Student: What chemical problem does this site pose?

Tutor: The target, an AraC-type arabinose-binding/dimerisation domain-containing protein from Myxococcia, presents acidic side chains beside small nonpolar residues and exposed backbone. A binder must cover that surface while replacing the hydrogen bonds its polar groups make with water. All structures and binding outcomes here are computed, not measured.

Student: The target sequence is: MFDVTELDQEVRAEATFERNGYAARTLVRTADLRIVFIAMSEGSHIKEHEASETASIHVVKGHVRVGLADRAADLREGQLLVLDSGLRHDVEAAADSAFLLTLGWSK

The starting nanobody, numbered sequentially along its chain, is: EVQLVESGGGLVQTGDSLRLSCAASGSIFRGLLMAWFRQAPGKQRELVARVWISGNAVYADFAKVRFTISRDTAKQTVYLQMSSLRPEDTAVYYCAVLTWTTSYWGQGTQVTVSS

Computed backbone of the complex, before any changes:
């Protein structure tokens, strides 16, 4: 069982967060599921990358923006975005934010 | 309604630099993500670079070293500084505002790089 409020406090206390303005913690890593908690400070930016599997981004605190090659999403607390496998994207925090990244595995 | 007008294209030689400009106008416009795309004859339109209102940017691999995207939010303008131009950079360059539902596009400006 995970508490996102406690996770947010813990992850924001990490040295990585102080250096980069964001940090991540893997909560679940099984053969067919990965769940990652990410905390971001306002204005921080996760550079463009690609999820190897279908992923969801679920904002649990604040406001994040997701950029794709030809569109942009503006996600607030409670909103969820699904990214098809292979889509390159970047993430910017418009406020202090946290989100859950869930990756499913195809066989 | 948002209108985008590109300028700064032209004919240049290999190794030259060019600066493209794109002015946005219209009703309330808060382009959170602005971008430059290009389309060469017979090819699909491709992203060159995109930039958030904060100034954070993403570049295509071919552009990472030679091109710089920037914006002036007060003037509602986005720029593409292109350096060390090559013949393969020959294309129509389009300015865009990217949104989730509808993206807005300029008419394009031609860049031609001779050998």
């Amino acid at each position: 069982m995970f508490d996102v409020t406690e996770l947010d406090q813990e992850v924001r206390a990490e040295a990585t967060f102080e250096r980069n303005g964001y940090a991540a913690r893997t909560l679940v890593r099984t053969a067919d599921l990965r769940i990652v908690f990410i905390a971001m400070s306002e204005g921080s930016h996760i550079k463009e990358h690609e999820a190897s599997e279908t992923a969801s981004i679920h904002v649990v605190k604040g406001h994040v923006r997701v950029g794709l090659a030809d569109r942009a999403a503006d996600l607030r607390e409670g909103q969820l975005l699904v990214l098809d496998s292979g889509l390159r994207h970047d993430v910017e925090a418009a406020a202090d934010s946290a989100f859950l990244l869930t990756l499913g595995w195809s066989k | 309604e948002v209108q985008l007008v590109e300028s700064g294209g032209g004919l240049v030689q290999t190794g030259d630099s060019l600066r493209l400009s794109c002015a946005a106008s219209g009703s309330i416009f808060r382009g959170l993500l602005m971008a430059w795309f290009r389309q060469a004859p017979g090819k699909q339109r491709e992203l060159v670079a995109r930039v958030w209102i904060s100034g954070n940017a993403v570049y295509a691999d071919f552009a990472k070293v030679r091109f710089t995207i920037s914006r002036d939010t007060a003037k509602q303008t986005v720029y593409l500084q292109m350096s060390s131009l090559r013949p393969e950079d020959t294309a129509v360059y389009y300015c865009a505002v990217l949104t989730w539902t509808t993206s807005y596009w300029g008419q394009g400006t031609q860049v031609t790089v001779s050998s």

What do Leu32Val and Leu33Thr do to the strength of the complex?

Tutor: They are predicted to strengthen it, giving a new running best. Both smaller CDR1 residues touch less: position 32 leaves the target's Arg65 and Asp74, and position 33 now only grazes its Ala72. The binder's Phe29 gains contact with target Asp74, while its Ser103 loses a hydrogen bond to target Asp70's backbone. The loop may settle better with less bulk.

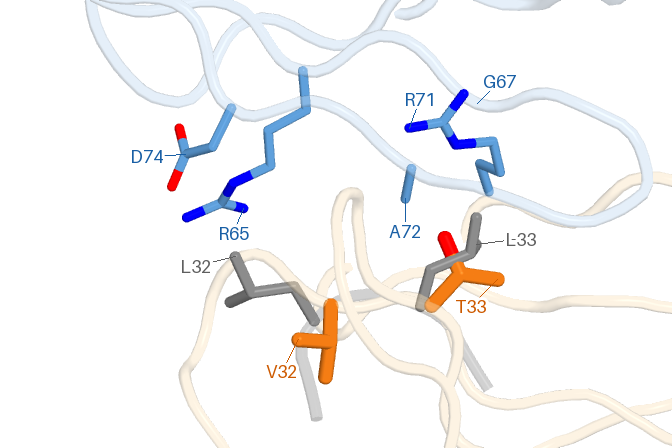
Leu32Val and Leu33Thr near target Arg65, Ala72 and Asp74, with old side chains gray, new ones orange and target residues blue. Throughout, dashed lines are the polar contacts of just the one model drawn; only those that persist from model to model count as bonds in the text.

Student: Quick check on Phe29Ile with Val58Phe: gain, loss or wash?

Tutor: A large predicted loss, with no reliable pose. Phe29 rests against the target's Asp74, and Val58, in CDR2, against its Glu48 and Asp90. A ring at 58 might crowd those acids, but either change could be responsible.

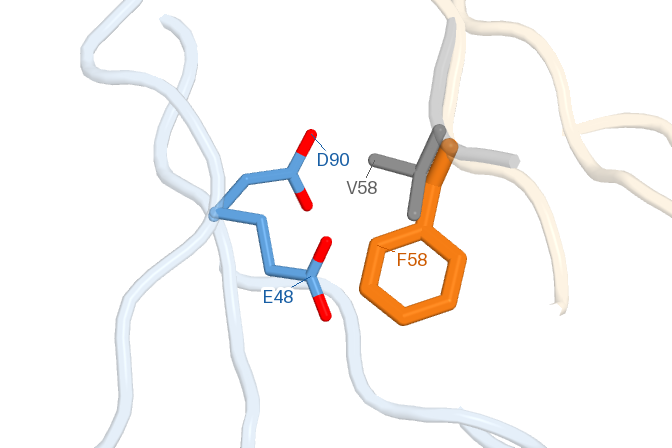
Val58Phe beside target Glu48 and Asp90.

Student: After Asn56Tyr, does the binder attach better?

Tutor: No, it is predicted to attach less well. Tyrosine keeps the contact with target His45 but loses asparagine's hydrogen bond to target Glu92, and the binder's Phe29 leaves Asp74. Those losses may explain the decline.

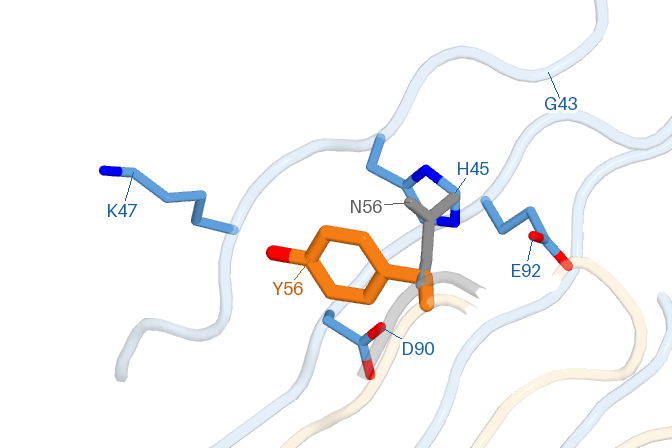
Asn56Tyr near target His45 and Glu92.

Student: Following Ser54Asn and Thr99Ile, how does the binder compare with the running best?

Tutor: Its predicted binding is far worse, and its placement uncertain. Ser54 hydrogen-bonds to the target's Glu92, while Thr99, in CDR3, pairs backbone to backbone with its Ala72. Isoleucine has the same backbone groups, so any harm there would probably be indirect.

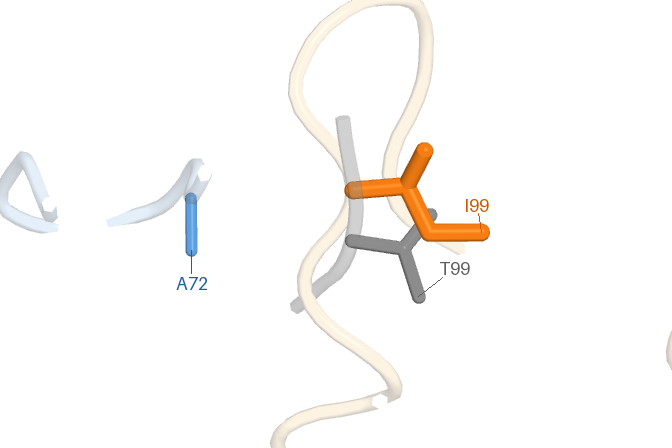
Thr99Ile beside target Ala72.

Student: Is Trp52Glu with Leu98Val predicted to strengthen or weaken binding?

Tutor: To weaken it greatly, leaving no trustworthy pose. Trp52 covers the target's Arg65, Val66, Gly67, Ala72, Asp90 and Glu92, and hydrogen-bonds to Asp90. Glutamate would replace that broad ring with negative charge beside two acids. That is a plausible cause, though shortening Leu98, which touches target Asp70, may contribute.

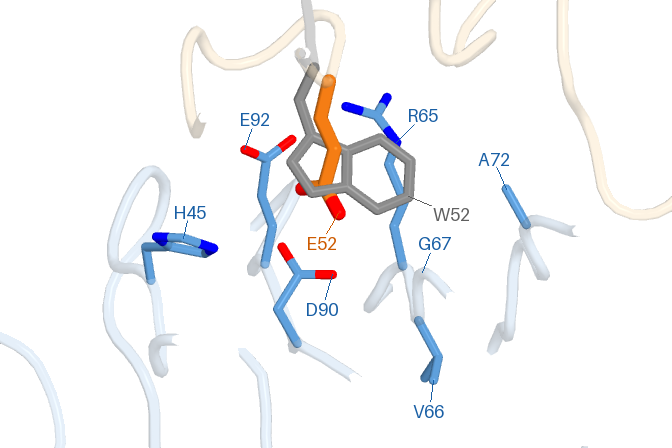
Trp52Glu laid onto the earlier pose, near target Arg65, Gly67, Asp90 and Glu92.

Student: What do Arg50Tyr and Ser103Arg do to the complex?

Tutor: They weaken it sharply in the prediction, and no clear pose emerges. Arg50 forms salt bridges with the target's Glu48 and Asp90 and hydrogen bonds to the backbone of its Gly67 and Leu68. Neutral tyrosine cannot reproduce that network. Ser103 only skims target Asp70, and its share is unknown.

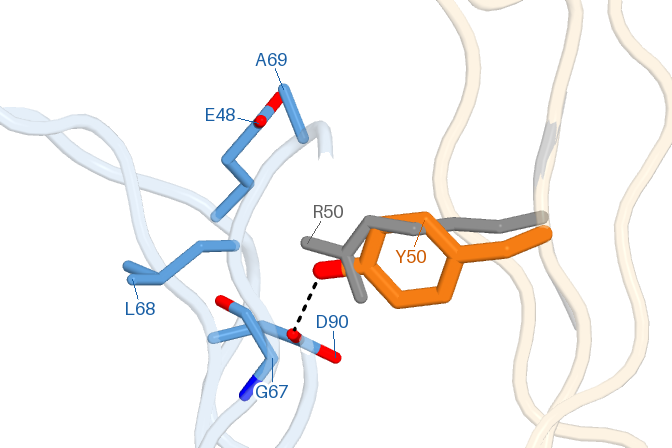
Arg50Tyr among target Glu48, Gly67, Leu68 and Asp90.

Student: Gly31Tyr with Ser54Asn: gain, loss or wash?

Tutor: A large predicted loss. Asn54 keeps the hydrogen bond to target Glu92 and also leans against it, while Tyr31, like glycine, only brushes target Arg65 and Asp74. The binder's Phe29 loses its contact, but that hardly explains so large a drop. CDR1 may need glycine's flexibility.

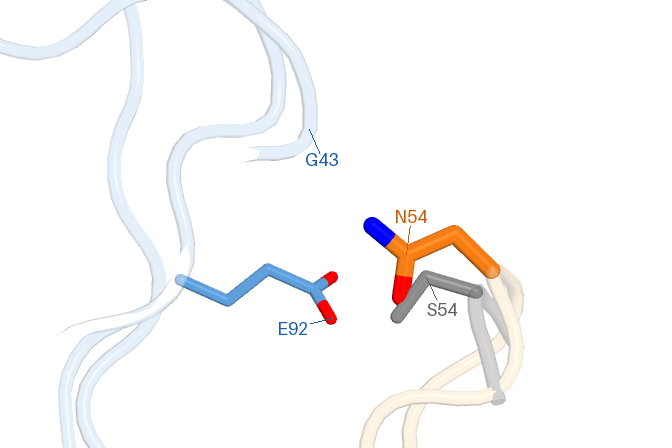
Ser54Asn near target Gly43 and Glu92.

Student: With Arg50Trp and Ser54Arg, does it attach better?

Tutor: No, predicted attachment is far poorer, without a dependable pose. Arginine at 54 might seem suited to target Glu92, but it is much longer than the serine bonded there, and tryptophan at 50 cannot form salt bridges. Moving the positive charge evidently does not compensate.

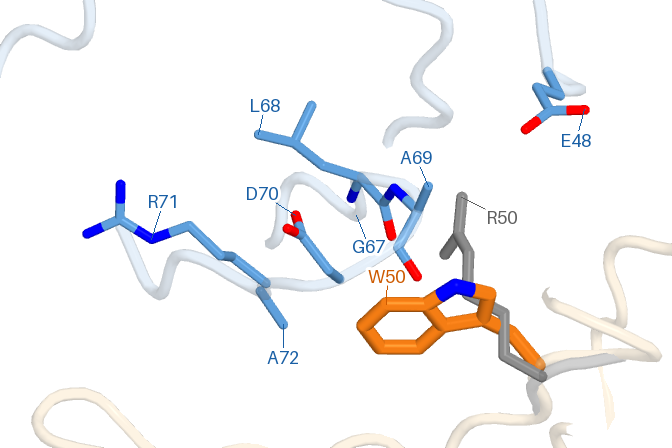
Arg50Trp laid onto the earlier pose, near target Glu48, Gly67 and Leu68.

Student: How does Arg50Lys compare with the running best?

Tutor: It is predicted to bind far worse, with no settled pose. This lone change preserves the charge, so charge alone appears insufficient. Arginine's flat guanidinium group donates hydrogen bonds across a wide span, reaching both target acids and the backbone; lysine's single amino group probably cannot.

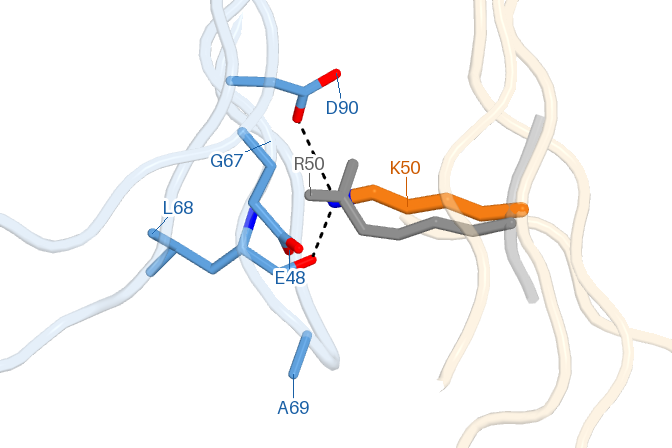
Arg50Lys among target Glu48, Gly67, Leu68 and Asp90.

Student: Are Ser54Glu and Ser103Glu predicted to strengthen or weaken binding?

Tutor: To weaken it severely, with no convincing placement. Ser54 bonds to the target's Glu92 and Ser103 lies near its Asp70, so each change would put an acid beside an acid. Repulsion at either spot could explain it.

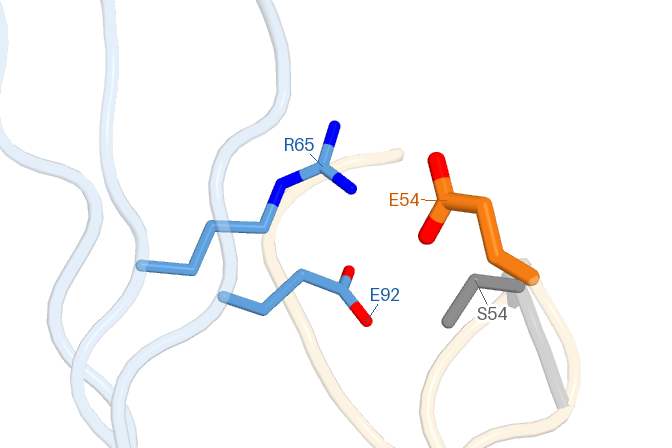
Ser54Glu laid onto the earlier pose, near target Arg65 and Glu92.

Student: What do Ile53Tyr and Asn56Tyr do to the strength of the complex?

Tutor: They are predicted to strengthen it, and both join the running best. Tyr56 again touches target His45 without bonding to Glu92. Position 53 gives up a faint contact with target Arg65, and the binder's framework Leu47 now meets target Ala69. Since Asn56Tyr alone is unfavorable, Tyr53 makes the difference in this pairing. It has no lasting target contact, so perhaps it adjusts how CDR2 sits.

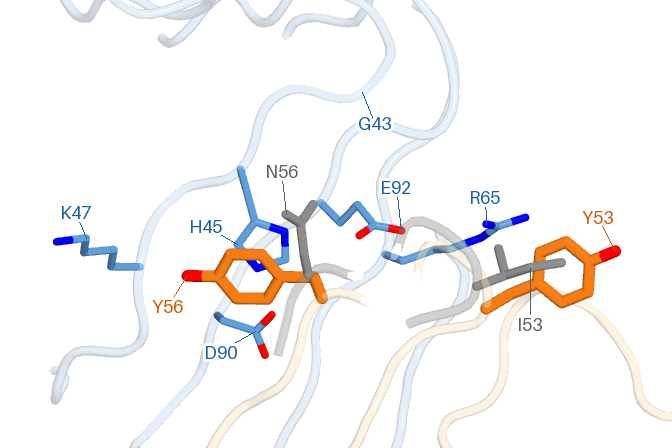
Ile53Tyr and Asn56Tyr near target His45, Arg65 and Glu92.

Student: Quick check on Gly31Tyr with Leu98Phe: gain, loss or wash?

Tutor: A heavy predicted loss, with the pose unresolved. Gly31 lightly touches the target's Arg65, Ala72 and Asp74, and Leu98 lies against its Asp70 and Arg71. Either ring could cause crowding. Both designs carrying Tyr31 fare badly, but neither isolates it.

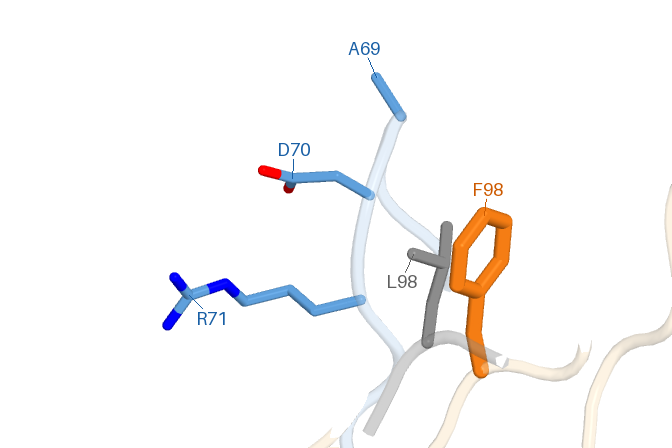
Leu98Phe near target Asp70 and Arg71.

Student: After Arg30Ala and Ser103Tyr, does the binder attach better?

Tutor: No, it is expected to attach much less well, and has no credible pose. Arg30 only grazes target Arg65, and Ser103 target Asp70, so these contacts do not explain the result.

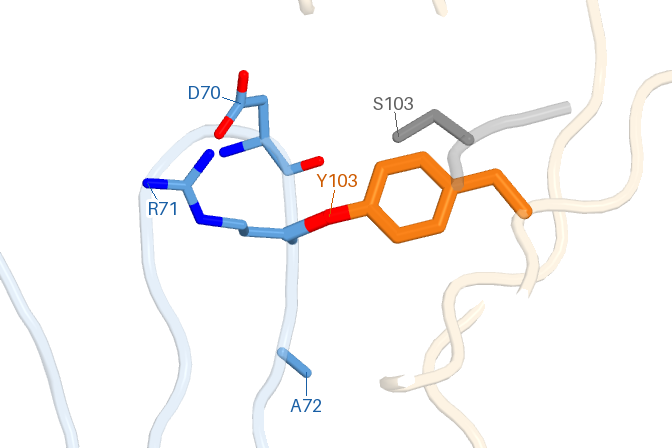
Ser103Tyr near target Asp70, Arg71 and Ala72.

Student: Following Val32Ala, how does it compare with the running best?

Tutor: It is predicted to bind better and becomes the running best. Alanine brushes target Ala72 just as valine does, so no new contact accounts for the gain. As with the earlier trimming here, a smaller side chain may help CDR1 settle.

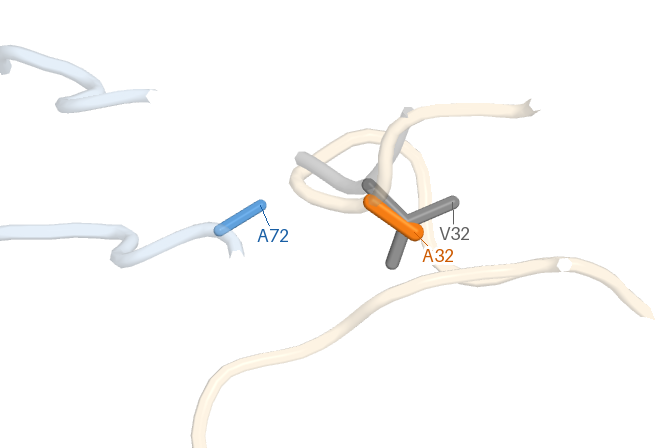
Val32Ala near target Ala72.

Student: Is Thr101Asp predicted to strengthen or weaken binding?

Tutor: Neither; predicted binding stays about the same, and Thr101 is retained. Neither residue holds a contact with the target, so this CDR3 position probably leaves the new charge in water.

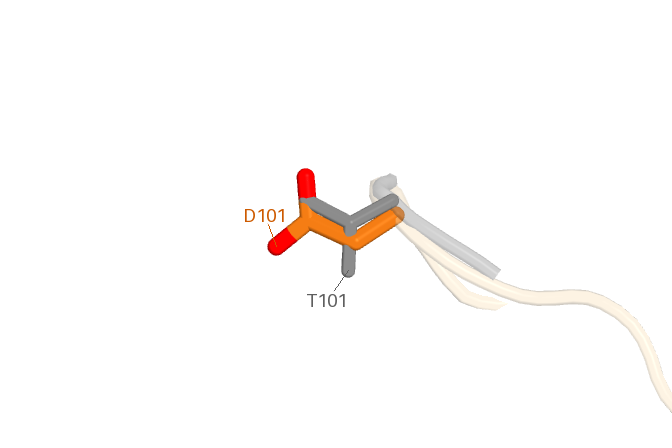
Thr101Asp, with no target residue close enough to be drawn.

Student: What do Arg30Trp and Ser54Lys do to the complex?

Tutor: They greatly weaken predicted binding, leaving the pose in doubt. Arg30 has only a glancing contact with target Arg65. Lysine could complement target Glu92 but may be too long for serine's place. Every replacement of Ser54 comes with another change, so that remains an inference.

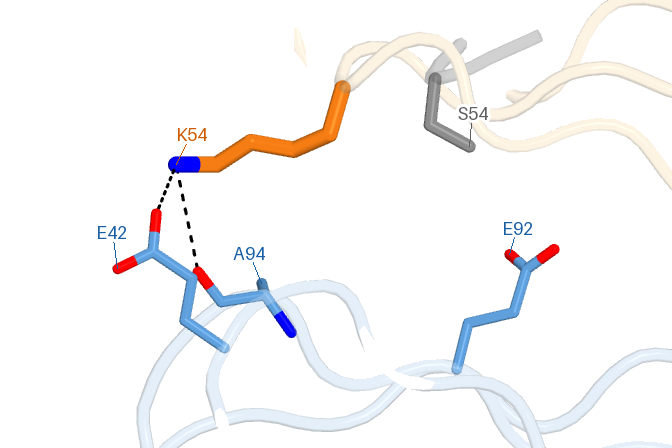
Ser54Lys near target Glu42, Glu92 and Ala94.

Student: Tyr56Asp: gain, loss or wash?

Tutor: A large predicted loss, with no firm pose. It removes the ring lying against target His45 and puts a carboxylate near target Asp90 and Glu92. Similarly sized, neutral asparagine is accommodated here in earlier designs, which points toward charge repulsion.

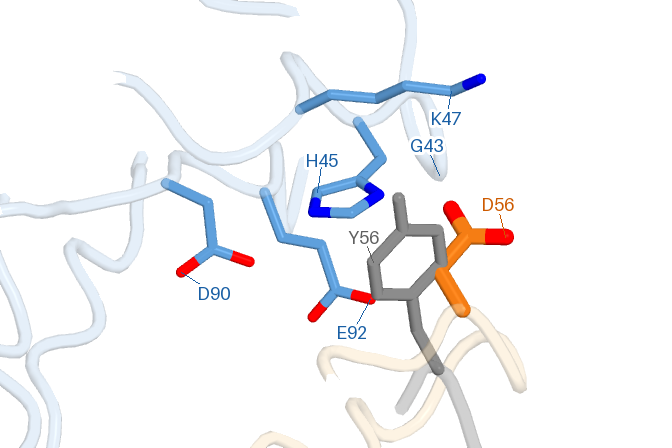
Tyr56Asp near target His45, Asp90 and Glu92.

Student: Which design is best overall?

Tutor: The one carrying Leu32Ala, Leu33Thr, Ile53Tyr and Asn56Tyr. It is predicted to bind far better than the start, with a confidently modelled interface.

Its sequence is: EVQLVESGGGLVQTGDSLRLSCAASGSIFRGATMAWFRQAPGKQRELVARVWYSGYAVYADFAKVRFTISRDTAKQTVYLQMSSLRPEDTAVYYCAVLTWTTSYWGQGTQVTVSS

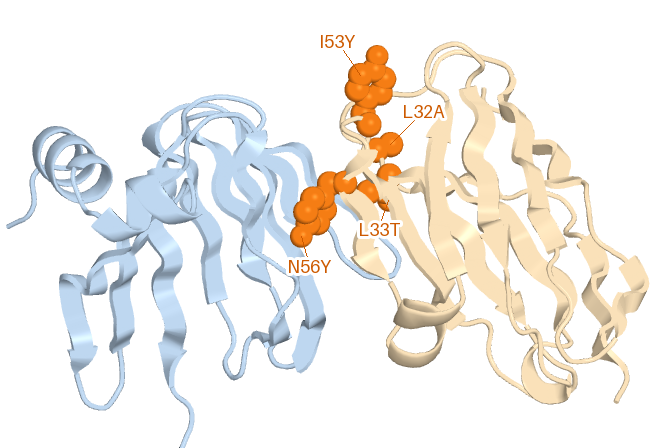
The final complex, target pale blue and binder pale orange, with side chains that differ from the start as orange spheres.

Student: What does this target want from a binder?

Tutor: The predictions favor arginine at binder position 50, joining the target's Glu48, Asp90 and backbone, and a broad tryptophan at 52 over target residues 65 to 67. Beside them, they favor a small hydrogen-bond donor at 54 for target Glu92, and tyrosine at 56 against target His45, provided Tyr53 accompanies it.

In CDR3, the binder's Thr99 and Trp100 pair with the backbone of target Ala72, and Trp100 also covers target Leu68, Arg71, Ala73 and Leu81, though no design tests replacing it. The binder's Phe29, Leu47, Val58 and Leu98 supply the surrounding packing, and smaller residues are favored in CDR1, most clearly at 32.

The predictions argue against replacing Arg50, even with lysine, and against acids facing the target's acids. Less certainly, because those changes come in pairs, they discourage extra bulk at binder positions 31, 54, 58, 98 and 103, and the loss of Arg30.